# Designing an antibody Fv against a Streptomyces carrier domain

The target is a carrier domain-containing protein from Streptomyces, possibly just one domain of it.

Target sequence: MTTATVNIEDLRALIAGALETEPDEVTDTAHFTDELEIDSLMLLEISTRIENAYGIPVDDVVISGVQTLAELHTFLTSRLGGEQSA

Starting Fv: VH: QVQLQESGPGLVKPSETLSVTCTVSGGSSSSSYYFLGWIRQPPGKGLEWIGSIASSGYIRYNPSLKSRVTISVDTSKNQFSLKLSSVTAADTAVYYCARSDLRVNDDDDSASLVPFAHWGQGTLVTVSS VL: DIQMTQSPSTLSASVGDSVTITCRASQSVSNFLAWYQQKPGKAPKLLIYKASNLESGVPSRFSGSGSGTEFTLTISSLQPDDFATYYCQQYLYIPLTFGQGTKLEIK

This is the structural model for those sequences.
């Protein structure tokens, strides 16, 4: 079964844009708070852009507690995959 | 197919409140994530986003209109409404409702939400004495 | 706010021509850009989403390209049905913003 995914490079660019940095600085495993210095206000900004792009509520992303691009990608893909199969 | 239909008074006096309702019908939802939005277009001019309500109930407004605009939903009637207070002639426009849809790219199965995949036909609201 | 600037504002062309409409964002919107067609008295119709993906039912002579701040809509081999106004729209940032429009007129 083909399950809808999130393009990880789109997600990388979204995060890098919010940080005003280059996409290659947002590695798959870079820790949002510890390495990228993403504070709660910036996480809210990123989550807002995610809701615009994918429809996933800001609160869901914030509550998920993800700390890396890879974790975020997995979280979003799971949410969209559940919607497609449901 | 999803269908949207606007209804409203057509004519509103200055300083009063403009009210438009959108009825959403047809189509099965394949995603619980969507937006319903309001867009307006003054005659002969471009498109301006007014605001949107997410399926979660979260509402976003255009900052330029935020002090005067209210969006609400009545899920029992499949309707959502726009109210714009203290109107002037500048608020004369065709008012459109629109709905997002989830799109999956056939090339790589990636998904994205397109905010205005489905549009109503629009209803003109004129602000005049 | 992200300003979306289209060029040209008006474009005259003949049936059979190929035309390109440009949309520039004031800052990067990645690939979260849509193109709409609008005919007089009608609602806009989605043509392209995510910069380059063709909406179902839209003729293949329409194509979109670009990312970041620069985007193009190309219509090859224009047909009479293609004479309309075209809008780009970014959907990464709030407020959602549209270009001012490009009117494609028959020469």
């Amino acid at each position: 079964m083909t399950t809808a995914t999130v393009n990880i490079e789109d997600l990388r660019a979204l995060i890098a844009g919010a940080l005003e940095t280059e996409p290659d600085e947002v590695t798959d495993t870079a820790h949002f708070t510890d390495e990228l210095e993403i504070d709660s206000l910036m996480l809210l900004e990123i989550s807002t852009r995610i809701e615009n792009a994918y429809g996933i509520p800001v609160d869901d992303v914030v509550i998920s507690g993800v700390q890396t691009l890879a974790e975020l990608h997995t979280f979003l893909t799971s949410r969209l995959g559940g919607e497609q199969s449901a | 197919q999803v269908q949207l239909q606007e209804s409203g008074p057509g004519l509103v006096k200055p300083s009063e409140t403009l009210s438009v309702t959108c009825t959403v019908s047809g189509g099965s939802s394949s995603s619980s994530y969507y937006f319903l939005g309001w867009i307006r277009q003054p005659p002969g001019k471009g498109l301006e986003w007014i605001g949107s309500i997410a399926s979660s109930g979260y509402i976003r407004y255009n900052p330029s209109l935020k002090s005067r605009v209210t969006i609400s939903v009545d899920t029992s009637k499949n309707q959502f409404s726009l109210k714009l207070s203290s109107v002037t002639a500048a608020d004369t426009a065709v008012y459109y409702c629109a709905r997002s849809d989830l799109r999956v790219n056939d090339d790589d199965d990636s998904a994205s939400l397109v905010p205005f995949a489905h549009w109503g036909q629009g209803t003109l609201v004129t602000v005049s004495s | 706010d992200i300003q979306m600037t289209q060029s040209p504002s008006t474009l005259s062309a003949s049936v059979g021509d190929s035309v390109t409409i440009t949309c520039r964002a004031s800052q990067s919107v990645s690939n979260f850009l849509a193109w709409y067609q609008q005919k007089p008295g009608k609602a806009p119709k989605l043509l392209i989403y995510k910069a380059s993906n063709l909406e179902s039912g839209v003729p293949s002579r329409f194509s979109g390209s670009g990312s970041g701040t620069e985007f193009t809509l190309t219509i090859s081999s224009l047909q009479p049905d293609d004479f309309a106004t075209y809008y780009c729209q970014q959907y990464l940032y709030i407020p959602l913003t549209f270009g001012q429009g490009t009117k494609l007129e028959i020469k």

The site spans helices and loops, including Thr5 to Leu14, Arg49 to Pro57, Arg79 and Glu83. Binder residues carry the prefix VH or VL, and unprefixed residues are the target's. Numbering runs sequentially along each chain.

Every structure and outcome here is computed, with nothing measured. Each step makes substitutions in the template, the best design so far.

## Step 1: VH A111S and S112I

Q: In CDR-H3, VH Ala111 makes a backbone hydrogen bond with Thr5, and VH Ser112 grazes Ala53 and Tyr54. Is the variant with both substitutions worth pursuing for binding?

A: No, it is predicted to bind far worse, so the template stays. No reliable pose emerges, leaving no contacts to explain the loss or separate the substitutions.

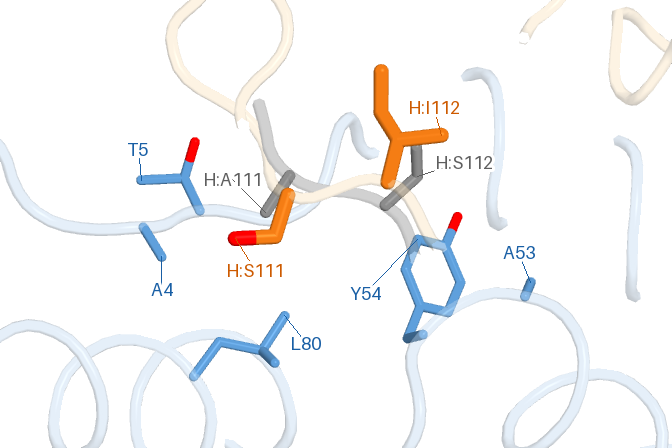
VH A111S and S112I near target Thr5, Ala53 and Tyr54, with old side chains gray, new ones orange and target residues blue. Each close-up shows one of several predicted models, with close polar atoms joined by dashes; the text counts only contacts that most of the models share.

## Step 2: VL N31S and I94D

Q: VL Asn31 in CDR-L1 hydrogen-bonds to Asp10, and VL Ile94 in CDR-L3 rests against Asn52. Is this variant going to bind the target worse?

A: No, it is predicted to bind better and becomes the template. VL Asp94 hydrogen-bonds to Asn52, while VL Ser31 has no steady contact here. A polar partner plausibly suits the Asn52 amide better than a hydrocarbon does, though neither substitution is tested alone.

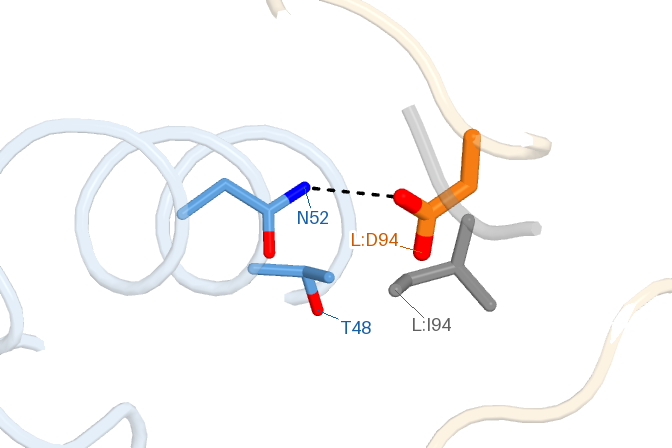
VL I94D beside target Thr48 and Asn52.

## Step 3: VH S31A and F35M, VL Y91V

Q: In CDR-H1, VH Ser31 brushes Glu83 and VH Phe35 lies against Asn52; VL Tyr91 has no steady contact. The claim is that variant and template bind about equally. True or false?

A: True in the prediction, and the template stays. VH Ala31 still brushes Glu83, while VH Met35 and VL Val91 only skim Asn52. A regained bond from the VL Leu92 backbone to Asn52 may offset the looser packing.

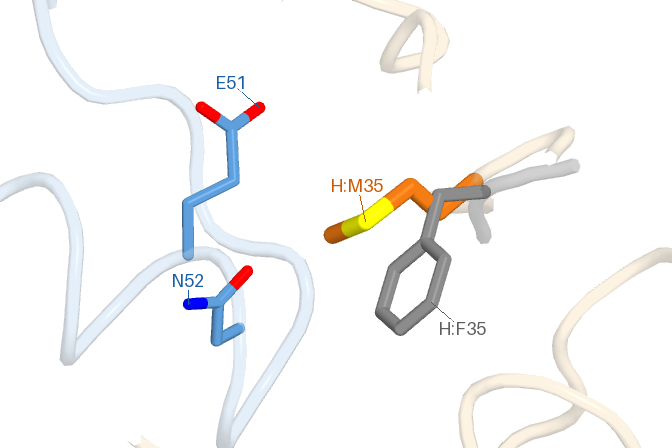
VH F35M beside target Glu51 and Asn52.

## Step 4: VH S56K and D109L

Q: VH Ser56 in CDR-H2 hydrogen-bonds to Glu51 and touches Pro57; VH Asp109 in CDR-H3 grazes Thr2, Ala4 and Thr5. Do these substitutions damage binding?

A: They do; predicted binding suffers, and both are dropped. VH Lys56 loses the Glu51 bond. VH Leu109 gains contacts with Thr2 and Thr5, but its loop neighbours release Val6 and Asn7. That release may contribute, although the cause is not isolated.

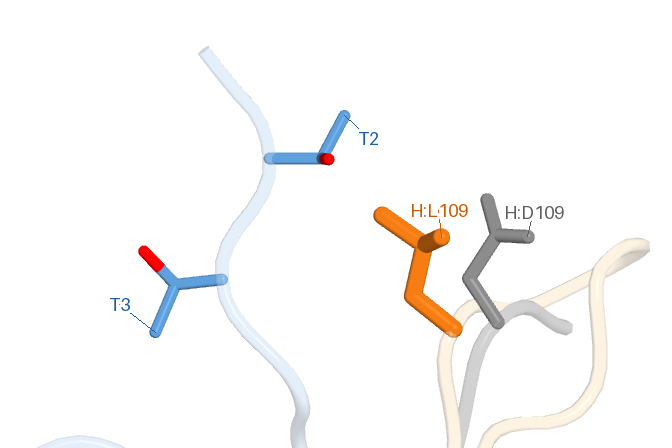
VH D109L near target Thr2 and Thr3.

## Step 5: VL D94T

Q: VL Asp94 hydrogen-bonds to Asn52. Is the VL D94T variant worth pursuing for binding?

A: Not for binding; the prediction is essentially unchanged, so aspartate stays. The threonine also bonds to Asn52, suggesting that hydrogen bonding matters more here than negative charge.

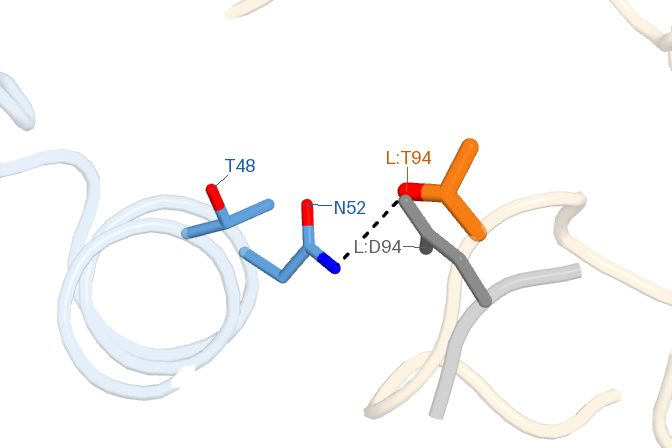
VL D94T beside target Thr48 and Asn52.

## Step 6: VH A54K and D108E, VL S30A

Q: VH Ala54 in CDR-H2 touches Glu51, VH Asp108 hydrogen-bonds to Asn7, and VL Ser30 skims Asp10 and Ala13. Is this variant going to bind worse?

A: No, modelled binding improves, and all three enter the template. VH Lys54 lies against Glu51 and hydrogen-bonds to Asn52, while VH Ser55 and VH Ser56 gain bonds to Gly55 and Glu51, respectively. The other two substitutions preserve their contacts. The richer CDR-H2 network is a plausible reason, though lysine cannot be credited alone.

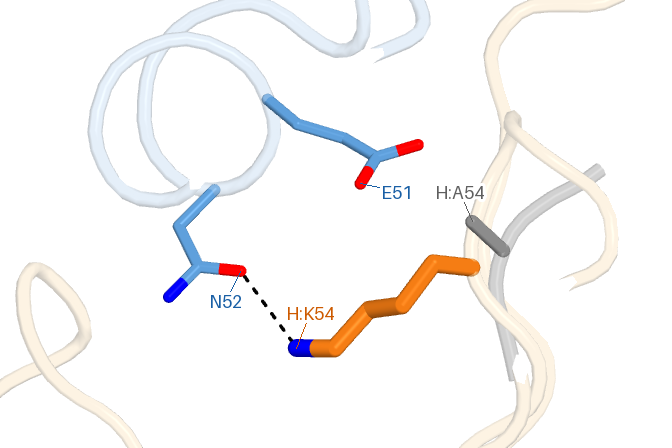
VH A54K beside target Glu51 and Asn52.

## Step 7: VH S56E and L113R, VL Y93E

Q: VH Ser56 hydrogen-bonds to Glu51, VH Leu113 to the Ala53 backbone, and VL Tyr93 to Arg49. This variant and the template bind about equally: true or false?

A: True, as modelled, so the template stands. VH Arg113 keeps the backbone bond, and VL Glu93 forms a salt bridge with Arg49. However, VL Glu93 nears Glu45, and VH Glu56 loses its Glu51 bonds and nears Asp60. Repulsion between like charges may cancel the gain.

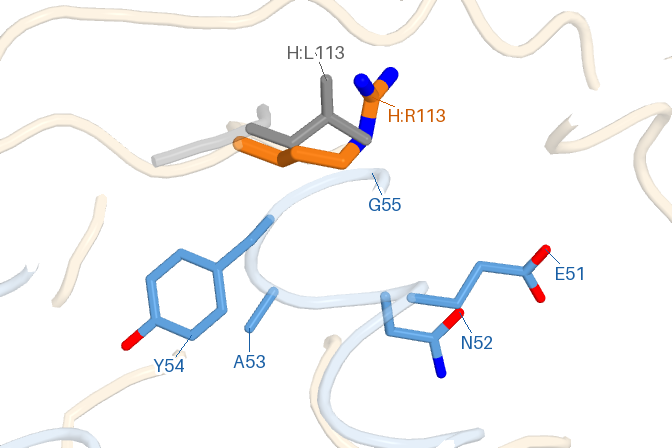
VH L113R near target Ala53, Tyr54 and Gly55.

## Step 8: VH S112T

Q: VH Ser112 in CDR-H3 sits against Tyr54. Does VH S112T damage binding?

A: It doesn't; predicted binding improves, and this becomes the template. VH Thr112 hydrogen-bonds to the Ala53 backbone, while VH Leu102 gains packing against Leu80 and VH Val104 against Gln84. Threonine keeps the hydroxyl and adds a methyl group, which may steady the loop in a better-fitting shape.

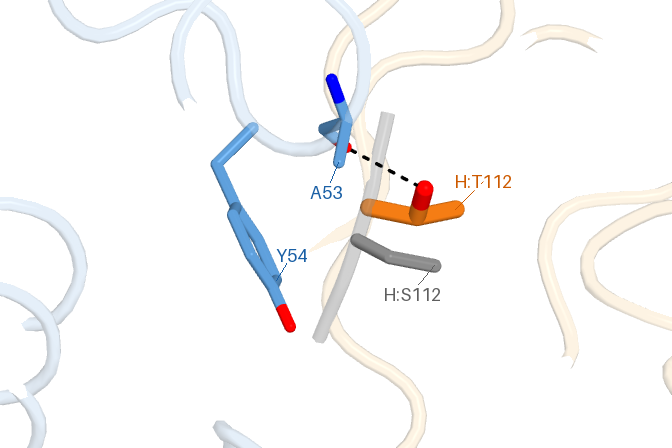
VH S112T beside target Ala53 and Tyr54.

## Step 9: VH Y58F

Q: VH Tyr58 in CDR-H2 contacts Val58 and hydrogen-bonds to Asp59. Is the VH Y58F variant worth pursuing?

A: Not for binding, which is computed to be about the same; tyrosine stays. Without its hydroxyl, the ring makes no lasting contact, so these interactions probably contribute little.

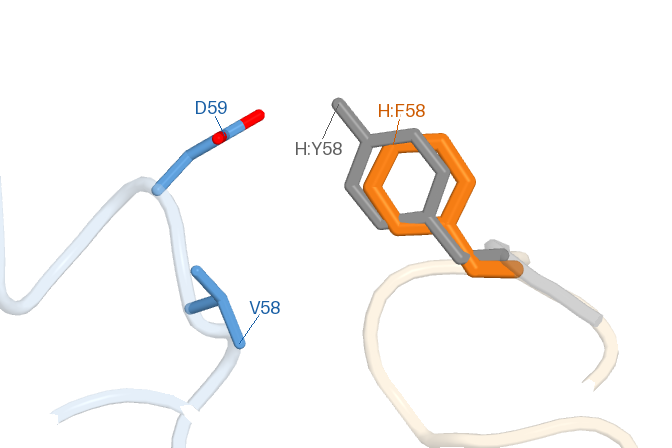
VH Y58F near target Val58 and Asp59.

## Step 10: VH S32R, VL K50Y and D94L

Q: VH Ser32 hydrogen-bonds to Glu83, VL Lys50 in CDR-L2 forms a salt bridge with Asp10, and VL Asp94 bonds to Asn52. Is this variant going to bind worse?

A: Yes, it is expected to, and the template stays. VH Arg32 pairs with Glu83 but approaches the positive Arg79. VL Tyr50 replaces the salt bridge with a hydrogen bond and packing, and VL Leu94 touches Asn52 without bonding. Each could contribute to the loss.

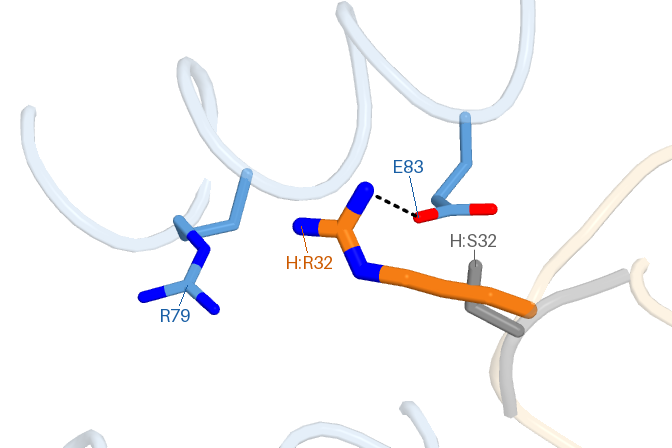
VH S32R near target Arg79 and Glu83.

## Step 11: VH D106N

Q: VH Asp106 in CDR-H3 only grazes Thr3. The claim is that the VH D106N variant and the template bind about equally. True or false?

A: True by prediction, so aspartate remains. VH Asn106 rests against Thr2, and the charge seems unimportant beside the target's N-terminus.

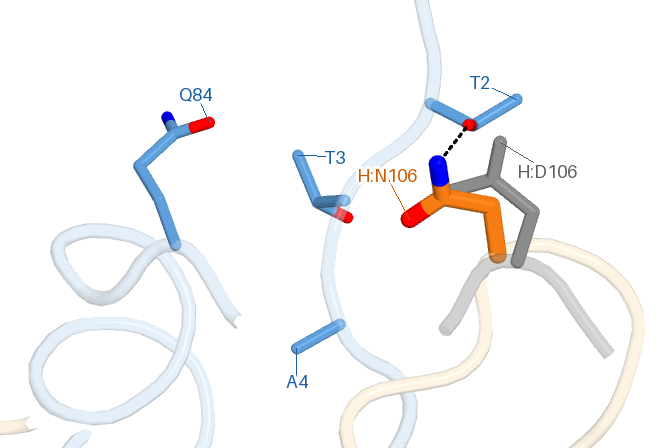
VH D106N near target Thr2, Thr3 and Ala4.

## Step 12: VH D109Y

Q: VH Asp109 now lies against Val6 and Asn7. Does VH D109Y damage binding?

A: It doesn't; modelled binding is stable, and the template is retained. VH Tyr109 contacts Thr2 and makes a backbone bond with Thr5, while packing against Leu80 and Gln84 is lost elsewhere. The trade appears roughly even.

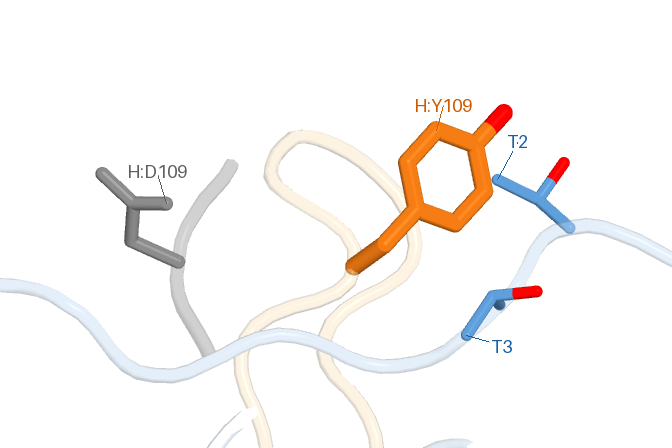
VH D109Y near target Thr2 and Thr3, with the old binder overlaid on the new pose.

## Step 13: VH Y33F and L36W, VL L92Y

Q: VH Tyr33 covers Gly55 to Pro57, Leu80 and Glu83, and hydrogen-bonds to Arg79. VH Leu36 has no steady target contact, while VL Leu92 meets Leu14, Arg49 and Asn52. Is this variant worth pursuing for binding?

A: No, it is predicted to bind far worse and is dropped. VH Phe33 keeps the packing but loses the Arg79 bond. VL Tyr92 gains bonds to Leu14, Ala18 and Arg49 but loses one to Asn52. VH Trp36 stays off the target, yet its bulk might disturb the VH core. No single cause is established.

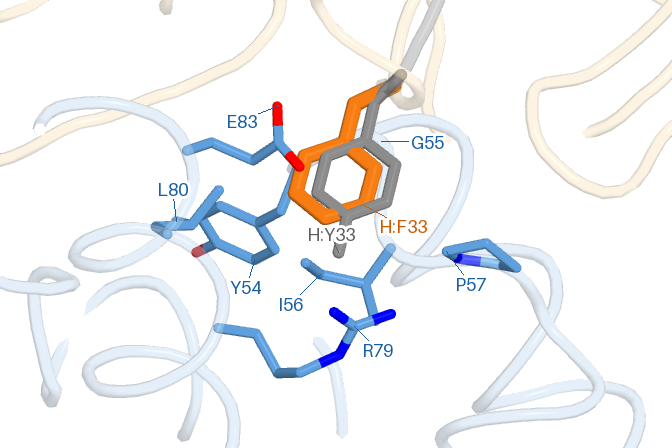
VH Y33F near target Pro57, Arg79, Leu80 and Glu83.

## Step 14: VH D109S and L113Y, VL F32M

Q: VH Asp109 touches Val6 and Asn7, VH Leu113 engages Ala53 to Gly55, and VL Phe32 covers Asp10, Ala53 and Tyr54. Is this variant going to bind worse?

A: Yes, far worse in the prediction, so the template stays. VH Ser109 bonds to Thr5 and VH Tyr113 preserves the old contacts, but VL Met32 reaches only Ala53. VH Leu102 also releases Leu80 and Glu83. Losing the broad ring at VL 32 or adding one at VH 113 could spoil the fit.

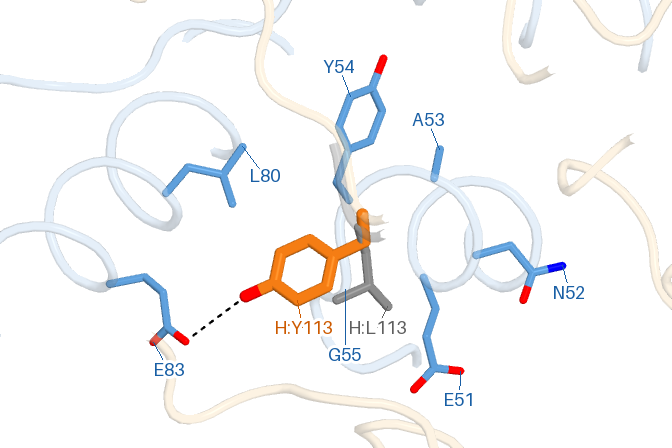
VH L113Y near target Ala53, Tyr54, Gly55 and Leu80.

## Step 15: VH S56V and D106M, VL Y93E

Q: VH Ser56 bonds to Glu51 and touches Pro57, VH Asp106 brushes Thr3, and VL Tyr93 leans on Arg49. Variant and template bind about equally: true or false?

A: True, as computed, and the template stands. VH Val56 keeps only Pro57, VH Met106 meets Thr2, and VL Glu93 again pairs with Arg49 close to Glu45. The salt bridge may balance the repulsion and lost hydrogen bonds.

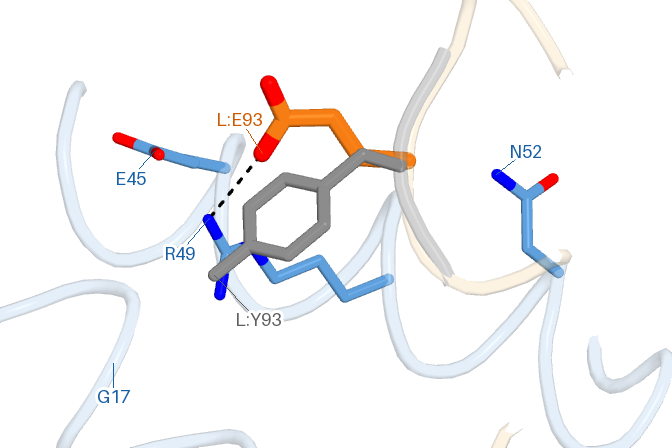
VL Y93E near target Glu45 and Arg49.

## Step 16: VH S56R and Y58L, VL K50R

Q: VH Ser56 contacts Glu51 and Pro57, VH Tyr58 contacts Val58 and Asp59, and VL Lys50 pairs with Asp10. Do these substitutions damage binding?

A: They don't; predicted binding holds steady, and the template is unchanged. VH Arg56 trades the Glu51 bonds for a salt bridge with Asp60, close to the like-charged Arg79. VH Leu58 loses contact, and VL Arg50 preserves the Asp10 bridge. This edge of CDR-H2 appears tolerant.

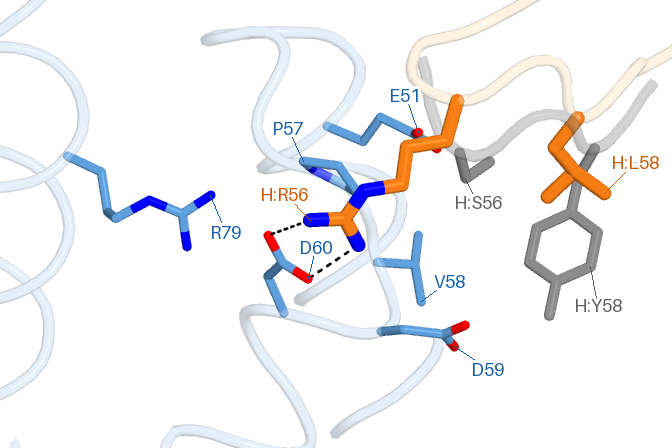
VH S56R and Y58L near target Pro57, Asp59, Asp60 and Arg79.

## Step 17: VH Y33W, T112F and L113Q

Q: VH Tyr33 hydrogen-bonds to Arg79 amid broad packing, while VH Thr112 and VH Leu113 both bond to the Ala53 backbone. Is this variant worth pursuing for binding?

A: No, it is modelled to bind worse and is set aside. VH Trp33 still packs broadly and VH Phe112 meets Tyr54, but both lose their hydrogen bonds; VH Gln113 keeps its backbone bond. The two missing hydroxyls are plausible causes, though neither is isolated.

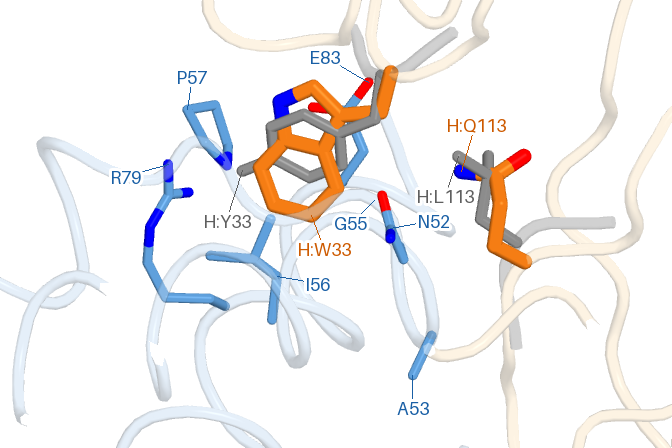
VH Y33W and L113Q near target Ala53, Pro57, Arg79 and Glu83.

## What this target wants from a binder

The best design is the step 8 template, carrying VH A54K, D108E and S112T with VL S30A, N31S and I94D. It is predicted to bind far better than the start, with a confidently modelled interface.

Final Fv: VH: QVQLQESGPGLVKPSETLSVTCTVSGGSSSSSYYFLGWIRQPPGKGLEWIGSIKSSGYIRYNPSLKSRVTISVDTSKNQFSLKLSSVTAADTAVYYCARSDLRVNDDEDSATLVPFAHWGQGTLVTVSS VL: DIQMTQSPSTLSASVGDSVTITCRASQSVASFLAWYQQKPGKAPKLLIYKASNLESGVPSRFSGSGSGTEFTLTISSLQPDDFATYYCQQYLYDPLTFGQGTKLEIK

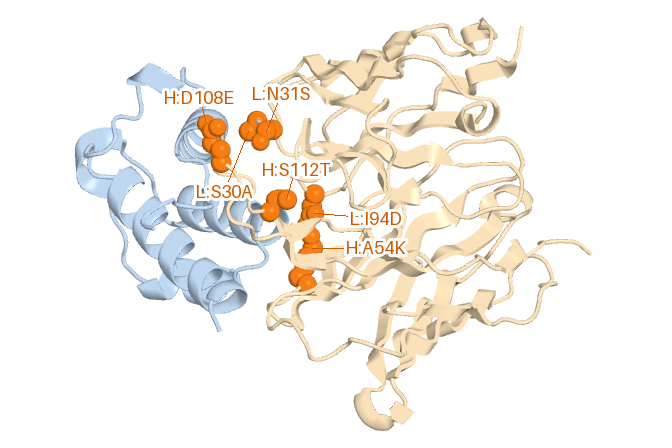
The final complex, with the target pale blue, the binder pale orange and side chains that differ from the start as orange spheres.

The predictions favor hydrogen-bonding partners around Glu51, Asn52 and Ala53. Threonine at VH 112 is the one gain shown in isolation. Lysine at VH 54 and aspartate at VL 94 belong to improved combinations, and threonine serves about as well at VL 94.

Around this centre, the favored design pairs the CDR-H3 backbone with Thr5 and Ala53. It keeps VH Ser32 on Glu83, VH Tyr33 bonded to Arg79, the VL Phe32 ring against Ala53 and Tyr54, VL Leu92 against Leu14, and a positive charge at VL 50 facing Asp10. VH 56, 58, 106 and 109 and VL 93 accept some substitutions without predicted gain.

The predictions argue against bulky hydrophobic residues at VH 112, nonpolar ones at VL 94, and losing the VH Tyr33 hydroxyl. Larger rings at VH 36, VH 113 or VL 92, and removal of the VL Phe32 ring, also accompany large predicted losses. All these cautions come from combined substitutions, so each remains an inference.